Sequence changes in a nanobody against a DUF3127 protein

The target is a DUF3127 domain-containing protein from the Bacteroidota/Chlorobiota group.

Target sequence: MAYELQGRLFEIFDTQQITDTFKKREFVVETTSGMYNEYIKMQAVQDKCDLLDSMNKGDQVKVSFDLRGKLVNTKDGRQVYITNINAWRIDRQAGGSSAPQQPNYGQEPPAAGGDYEDVPF

Starting nanobody, numbered sequentially along the chain: EVQLVESGGGLVQPGGSLRLSCAASGYISLINNMGWYRQAPGKGREFVAAIFSDGSLNYADSVKGRFTISRDNSKNTVYLQMNSLRAEDTAVYYCAATHKYRYGLMYWGQGTQVTVSS

All structures and binding outcomes here are computed predictions, not measurements.

The first variant, N33G, F52H, Y59L and T98I, is predicted to bind far worse than the starting design, our initial template. In the template, binder Asn33 hydrogen-bonds to the backbone of target Met35, while binder Phe52 and Thr98 lie against Met35 and its neighbor Tyr36. The variant has no reliable pose, but disturbing this cluster is a likely cause.

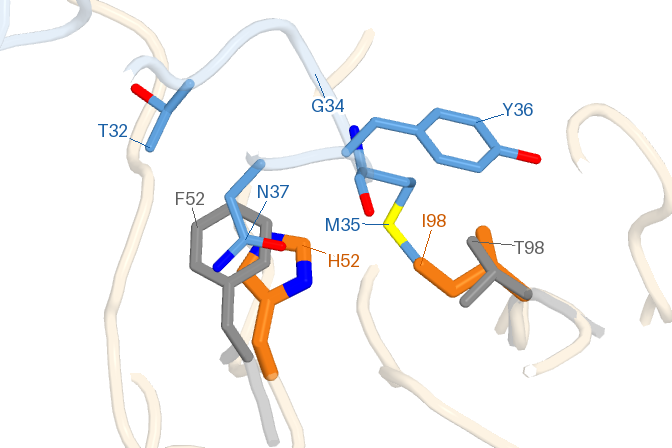
F52H and T98I overlaid on the template's pose near target Met35 and Tyr36, with old side chains gray, new ones orange and target residues blue. The close-ups each come from a single predicted structure, whose polar contacts are dashed; only those that persist from model to model count as bonds in the text.

Combining F52K, S56G, N58G and G104A is computed to be unfavorable. The glycines remove side chains that hydrogen-bond to target Glu30 and the Gly34 backbone, and lysine puts a charge where a ring packed. With the new pose uncertain, these costs cannot be separated.

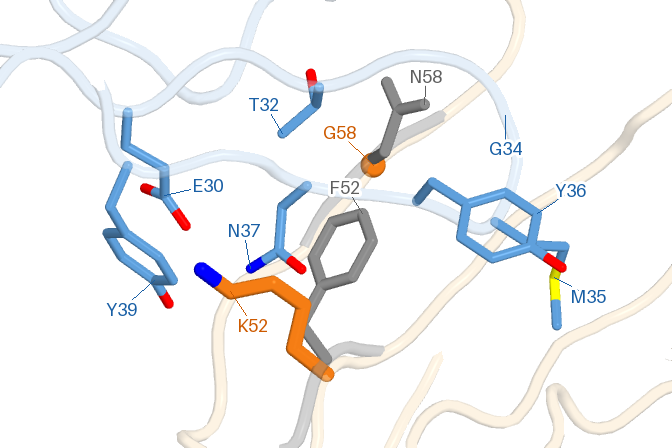
F52K and N58G on the template's pose, near target Thr32, Gly34 and Met35.

With A50G, L57F, Y59F and Y103E, the nanobody is predicted to bind worse. Binder Ala50 rests on target Met35 and binder Tyr103 on target Tyr36, whereas the other two positions lack stable contacts. No dependable pose emerges, though lost nonpolar packing is plausible.

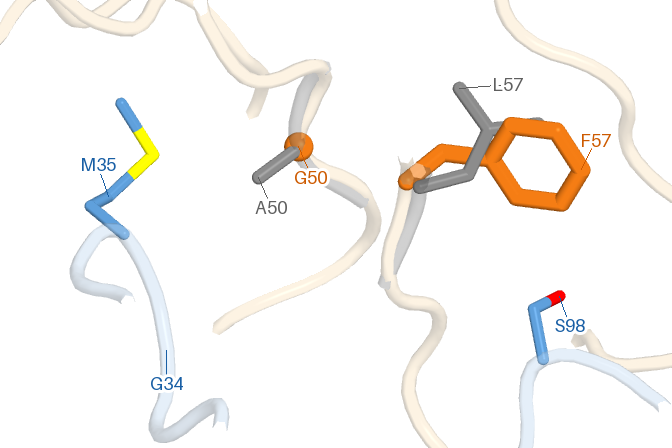
L57F and A50G on the template's pose, with target Gly34, Met35 and Ser98.

The pair G35W and F52Q is computed to be strongly unfavorable. Binder Gly35 just grazes target Met35, so tryptophan may crowd it, while glutamine gives up the aromatic face of binder Phe52. The variant cannot be placed with confidence.

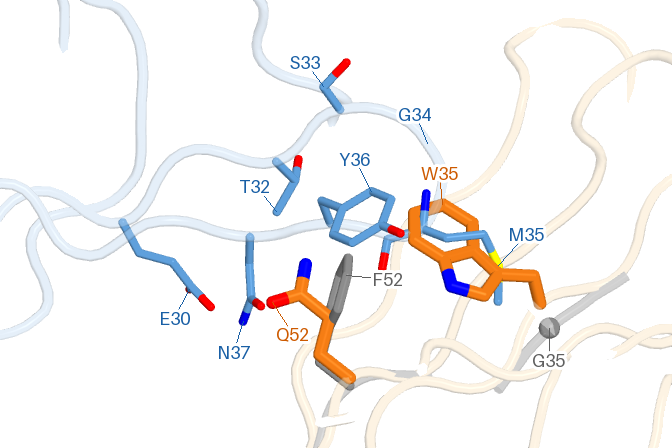
F52Q and G35W on the template's pose, along target Thr32 to Asn37.

A variant carrying G35V and S56A is predicted to bind much worse. Alanine cannot make the hydrogen bond from binder Ser56 to target Glu30, and even valine may be too large beside target Met35, although there is no trustworthy pose to check.

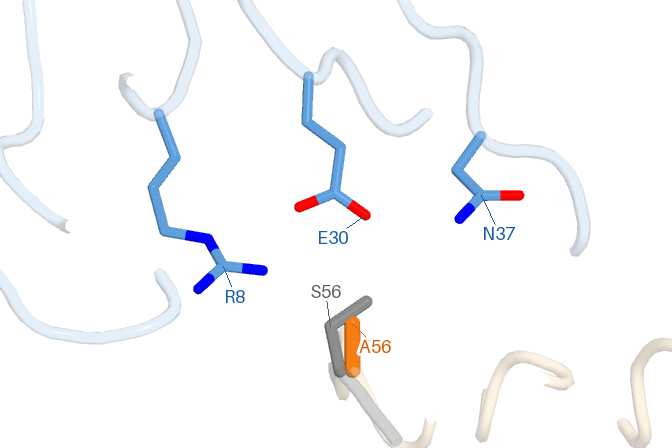
S56A on the template's pose, near target Arg8, Glu30 and Asn37.

L57H alone leaves predicted binding about the same. Neither side chain holds a contact with the target, and a new hydrogen bond from binder Lys64 to target Ser97 brings no evident benefit. The template keeps leucine.

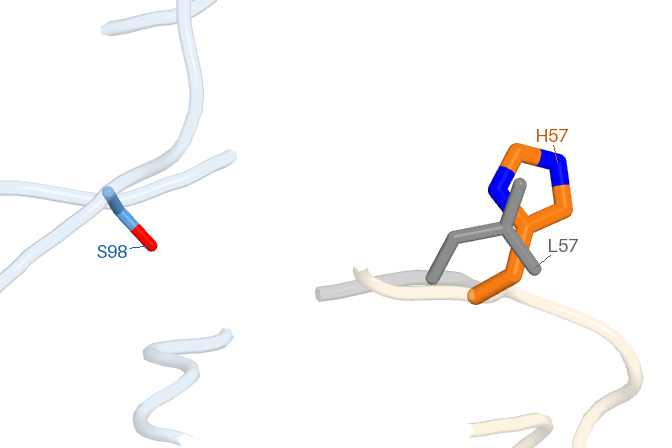
L57H near target Ser98.

Together, I28T, L57T, R102P and M106F are computed to be unfavorable. Of the replaced residues, only Met106 steadily touches the target, at Met35. A rigid ring may fit there less well, or proline may distort CDR3, but the pose is too uncertain to say.

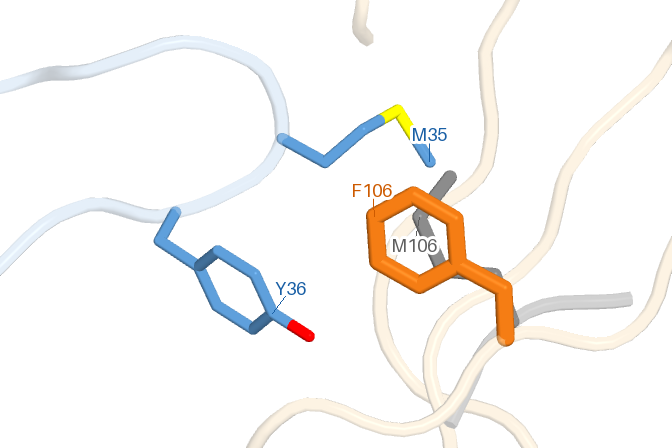
M106F beside target Met35 and Tyr36.

G35F with N58Q is predicted to bind far worse. Binder Asn58 lies on target Thr32 and hydrogen-bonds to the Gly34 backbone, an arrangement the longer glutamine may not preserve. The pose is unresolved, but every variant enlarging binder Gly35 has fared badly, suggesting little room there.

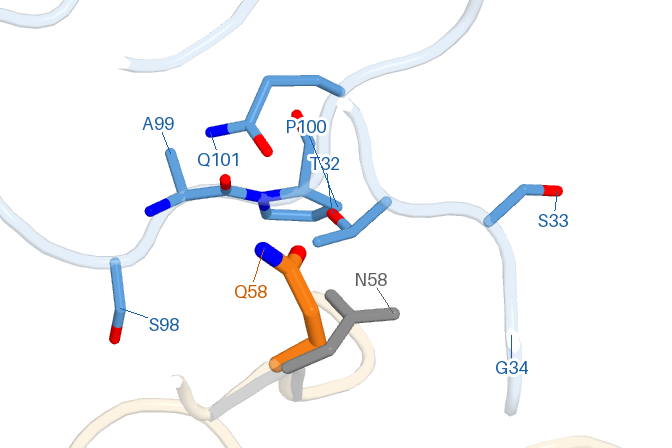
N58Q on the template's pose, near target Thr32, Ser33 and Gly34.

Introducing N33S and F52S is computed to be highly unfavorable. Serine is probably too short to reach the target Met35 backbone as asparagine does, or to replace a ring spanning target Thr32, Met35, Tyr36 and Asn37. No convincing pose remains.

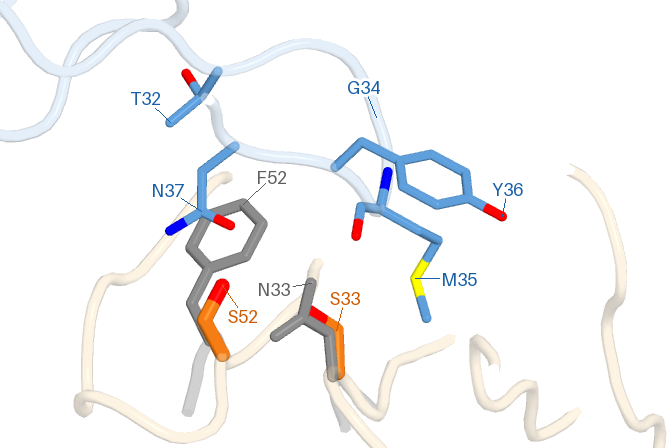
F52S and N33S on the template's pose, around target Met35, Tyr36 and Asn37.

The S56W variant is predicted to bind better. Where serine offered a hydrogen bond to target Glu30, the indole spreads over target Arg8, Phe10 and Glu30, a strand surface whose aromatic ring and long side chains probably suit a broad, flat partner. The pose shifts, and binder Asn33 gains a hydrogen bond to target Asn37. This becomes the template.

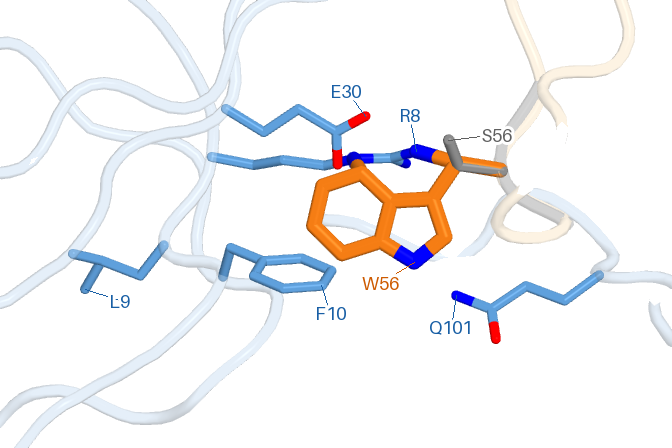
S56W near target Arg8, Phe10 and Glu30, with the old binder laid onto the new pose.

Adding I28M and N33L is computed to be very unfavorable. Binder Ile28 has no lasting contact, but Asn33 hydrogen-bonds to target Asn37 and the Met35 backbone. A leucine side chain can do neither, which is the likeliest explanation in the absence of a reliable pose.

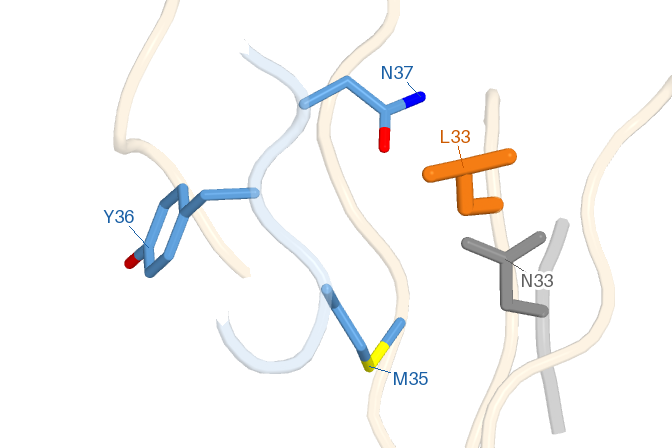
N33L beside target Met35, Tyr36 and Asn37.

With W56S and L57T, the design is predicted to bind worse. Serine recovers its bond to target Glu30 but surrenders the indole's packing, and threonine loses the contact that binder Leu57 now makes with target Pro100. The binder moves, and its Asn33 releases target Asn37. The small polar contact seems a poor exchange.

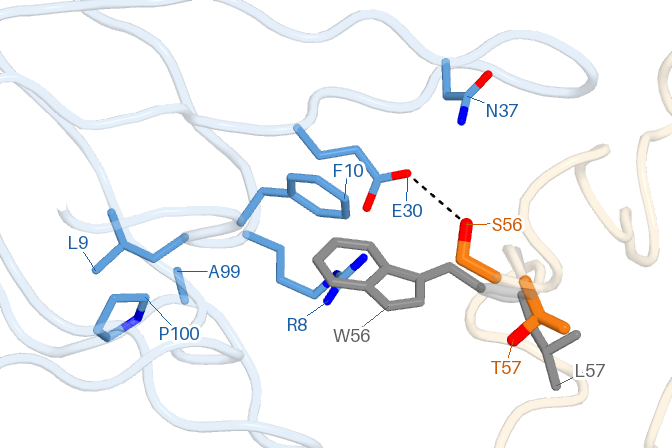
W56S and L57T with target Arg8, Phe10, Glu30 and Pro100.

D54S and L57P together are computed to be favorable. Binder Asp54 hydrogen-bonded to target Tyr39 but sat near the similarly charged Glu30; neutral serine removes that likely repulsion and settles against target Phe10. Binder residue 57 trades packing on target Pro100 for a backbone hydrogen bond to target Arg8. As the pose adjusts, binder Trp56 leaves target Glu30 and reaches Leu9. Either change could be responsible, and both enter the template.

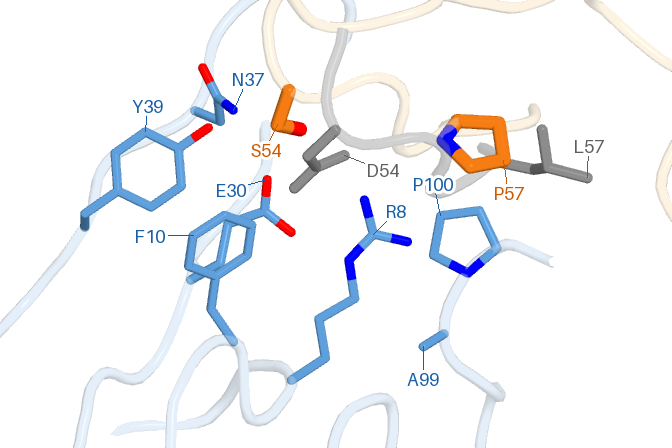
D54S and L57P among target Arg8, Phe10, Glu30 and Tyr39.

The variant with P57T, A97T, Y101W and L105F is predicted to bind worse. Threonine 57 keeps the backbone bond to target Arg8, and the other changed positions make marginal contact at most. In the shifted pose, binder Phe52 leaves target Tyr36 while binder Ser54 bonds to target Tyr39. These contacts do not clearly explain the decline.

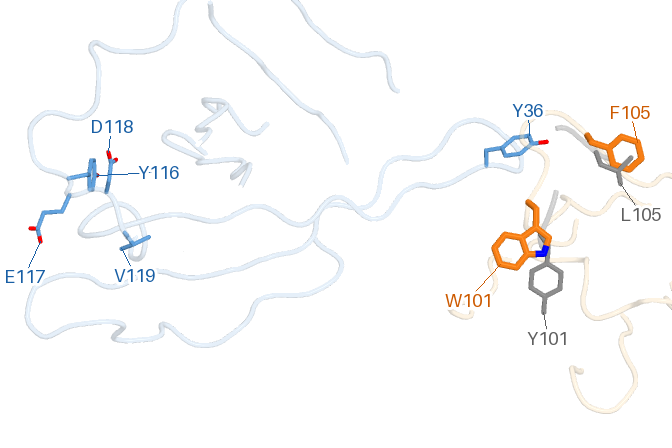
Y101W and L105F with target Tyr36 and Tyr116 to Val119.

Next, N32G, S53T, N58S and M106E give a variant predicted to bind better. Binder Glu106 retains methionine's packing on target Met35 and Tyr36 and adds a hydrogen bond to Tyr36, as suits an aliphatic stem with a polar tip. Binder Ser58 loses asparagine's bond to target Gly34, and binder positions 32 and 53 remain without stable contacts. The pose shifts so that binder Tyr37 bonds to the target Met35 backbone and binder Ala96 packs against that residue. In exchange, binder Phe47 leaves Met35, Phe52 leaves Tyr36, and Gly104 loses its backbone bond to Tyr36. No change is tested alone, and all four pass into the template.

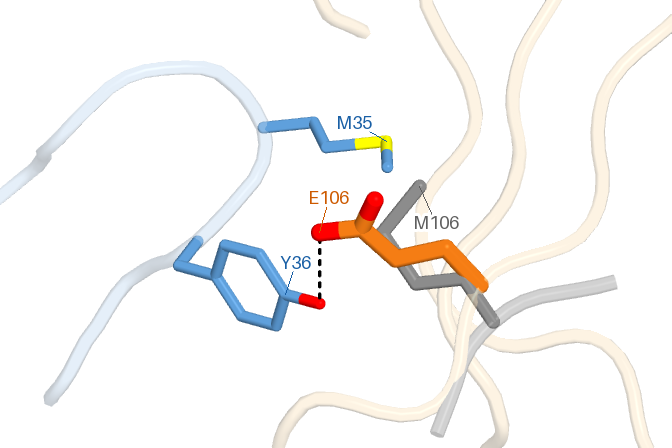
M106E beside target Met35 and Tyr36.

S58Y plus G104W is computed to be unfavorable. The tyrosine lies against target Thr32 and Gly34, the tryptophan only brushes target Tyr36, and binder Phe47 regains target Met35. Contact increases, so it offers no obvious reason for the result.

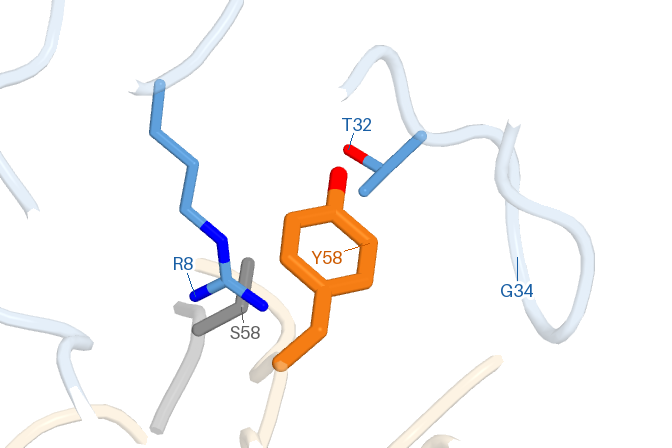
S58Y near target Arg8, Thr32 and Gly34.

A design bearing F52W, S54N, A96N and L105R is predicted to bind far worse. Binder Phe52 and Ala96 both touch target Met35, and binder Ser54 meets target Phe10. Larger side chains may overfill these sites, though no secure pose confirms it.

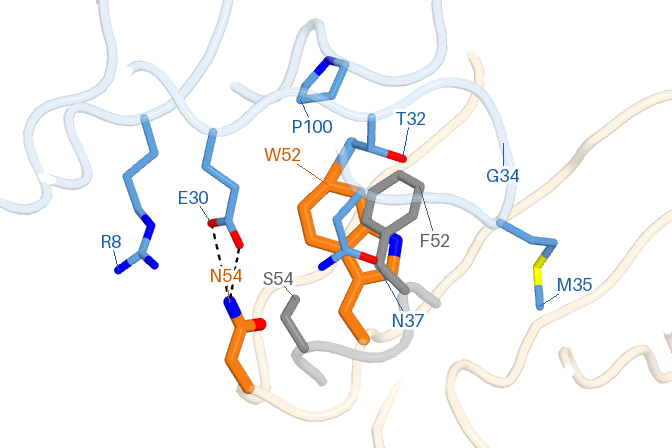
F52W and S54N with target Glu30, Thr32, Met35 and Asn37.

The changes W56V and Y103F are computed to be strongly unfavorable. Phenylalanine keeps tyrosine's packing on target Tyr36, but valine scarcely reaches target Arg8, where tryptophan covered target Arg8, Phe10, Lys57, Gly58 and Pro100. The binder shifts, its Ser54 leaving Phe10 and its Pro57 losing the bond to Arg8.

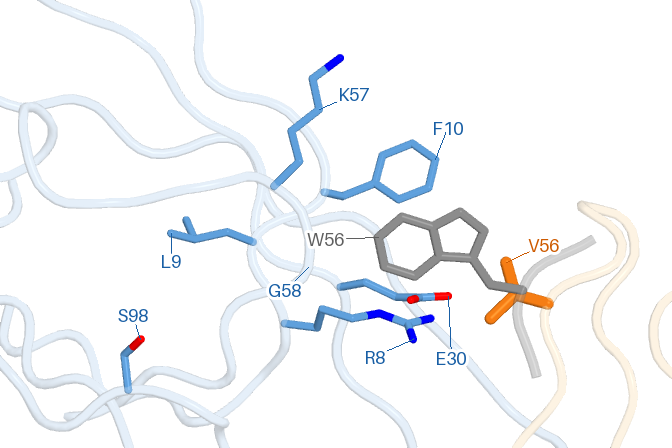
W56V with target Arg8, Phe10, Lys57 and Gly58.

W56S on its own is predicted to bind far worse. Serine, like valine, only skims target Arg8, and the same contacts of binder Ser54 and Pro57 disappear. This isolates the tryptophan and suggests that it also holds its CDR2 neighbors against the target.

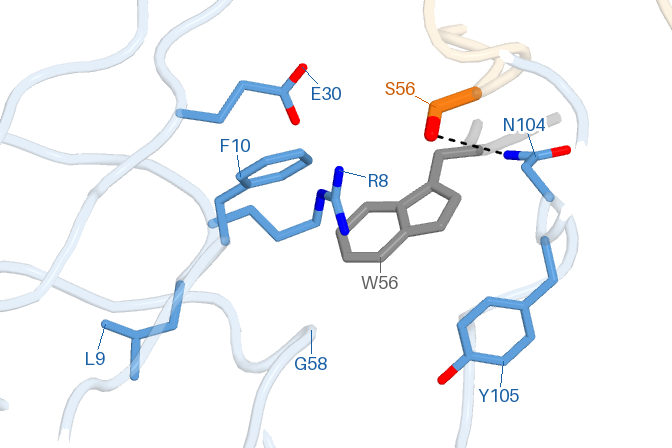
W56S with target Arg8, Leu9, Phe10 and Glu30.

The best design overall carries N32G, S53T, D54S, S56W, L57P, N58S and M106E. It is predicted to bind far better than the start, with moderate confidence in the modelled interface.

Final sequence: EVQLVESGGGLVQPGGSLRLSCAASGYISLIGNMGWYRQAPGKGREFVAAIFTSGWPSYADSVKGRFTISRDNSKNTVYLQMNSLRAEDTAVYYCAATHKYRYGLEYWGQGTQVTVSS

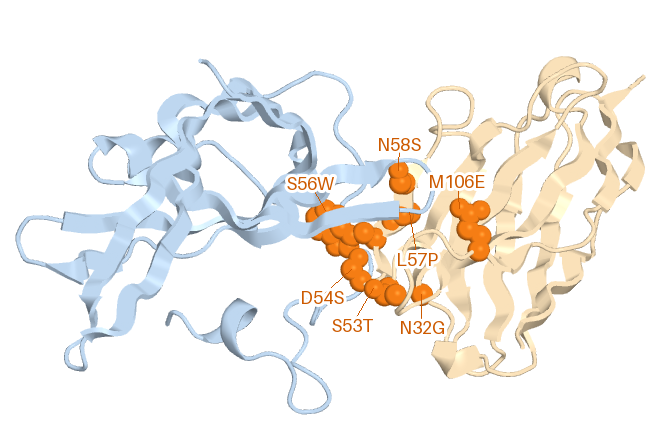
The final complex, with the target pale blue, the binder pale orange and side chains that differ from the start as orange spheres.

The predictions favor a binder that encloses the target's Met35 and Tyr36 and covers the strand surface at Arg8 and Phe10. Around Met35, the binder uses aromatic Phe52 and Tyr37, compact Ala50, Ala96 and Thr98, and a hydrogen-bonding Asn33. Target Tyr36 is met by a ring at binder position 103 and by Glu106, which both packs and hydrogen-bonds. On the strand, the best-supported preference is a large aromatic, tryptophan, at binder position 56, flanked by small, neutral Ser54 and the backbone bond from Pro57.

The predictions argue against shrinking binder Trp56. Less directly, since the changes came in groups, they also disfavor enlarging binder Gly35, replacing its Asn33 or Phe52, and keeping an acidic side chain near target Glu30. Extra contact alone does not ensure better predicted binding.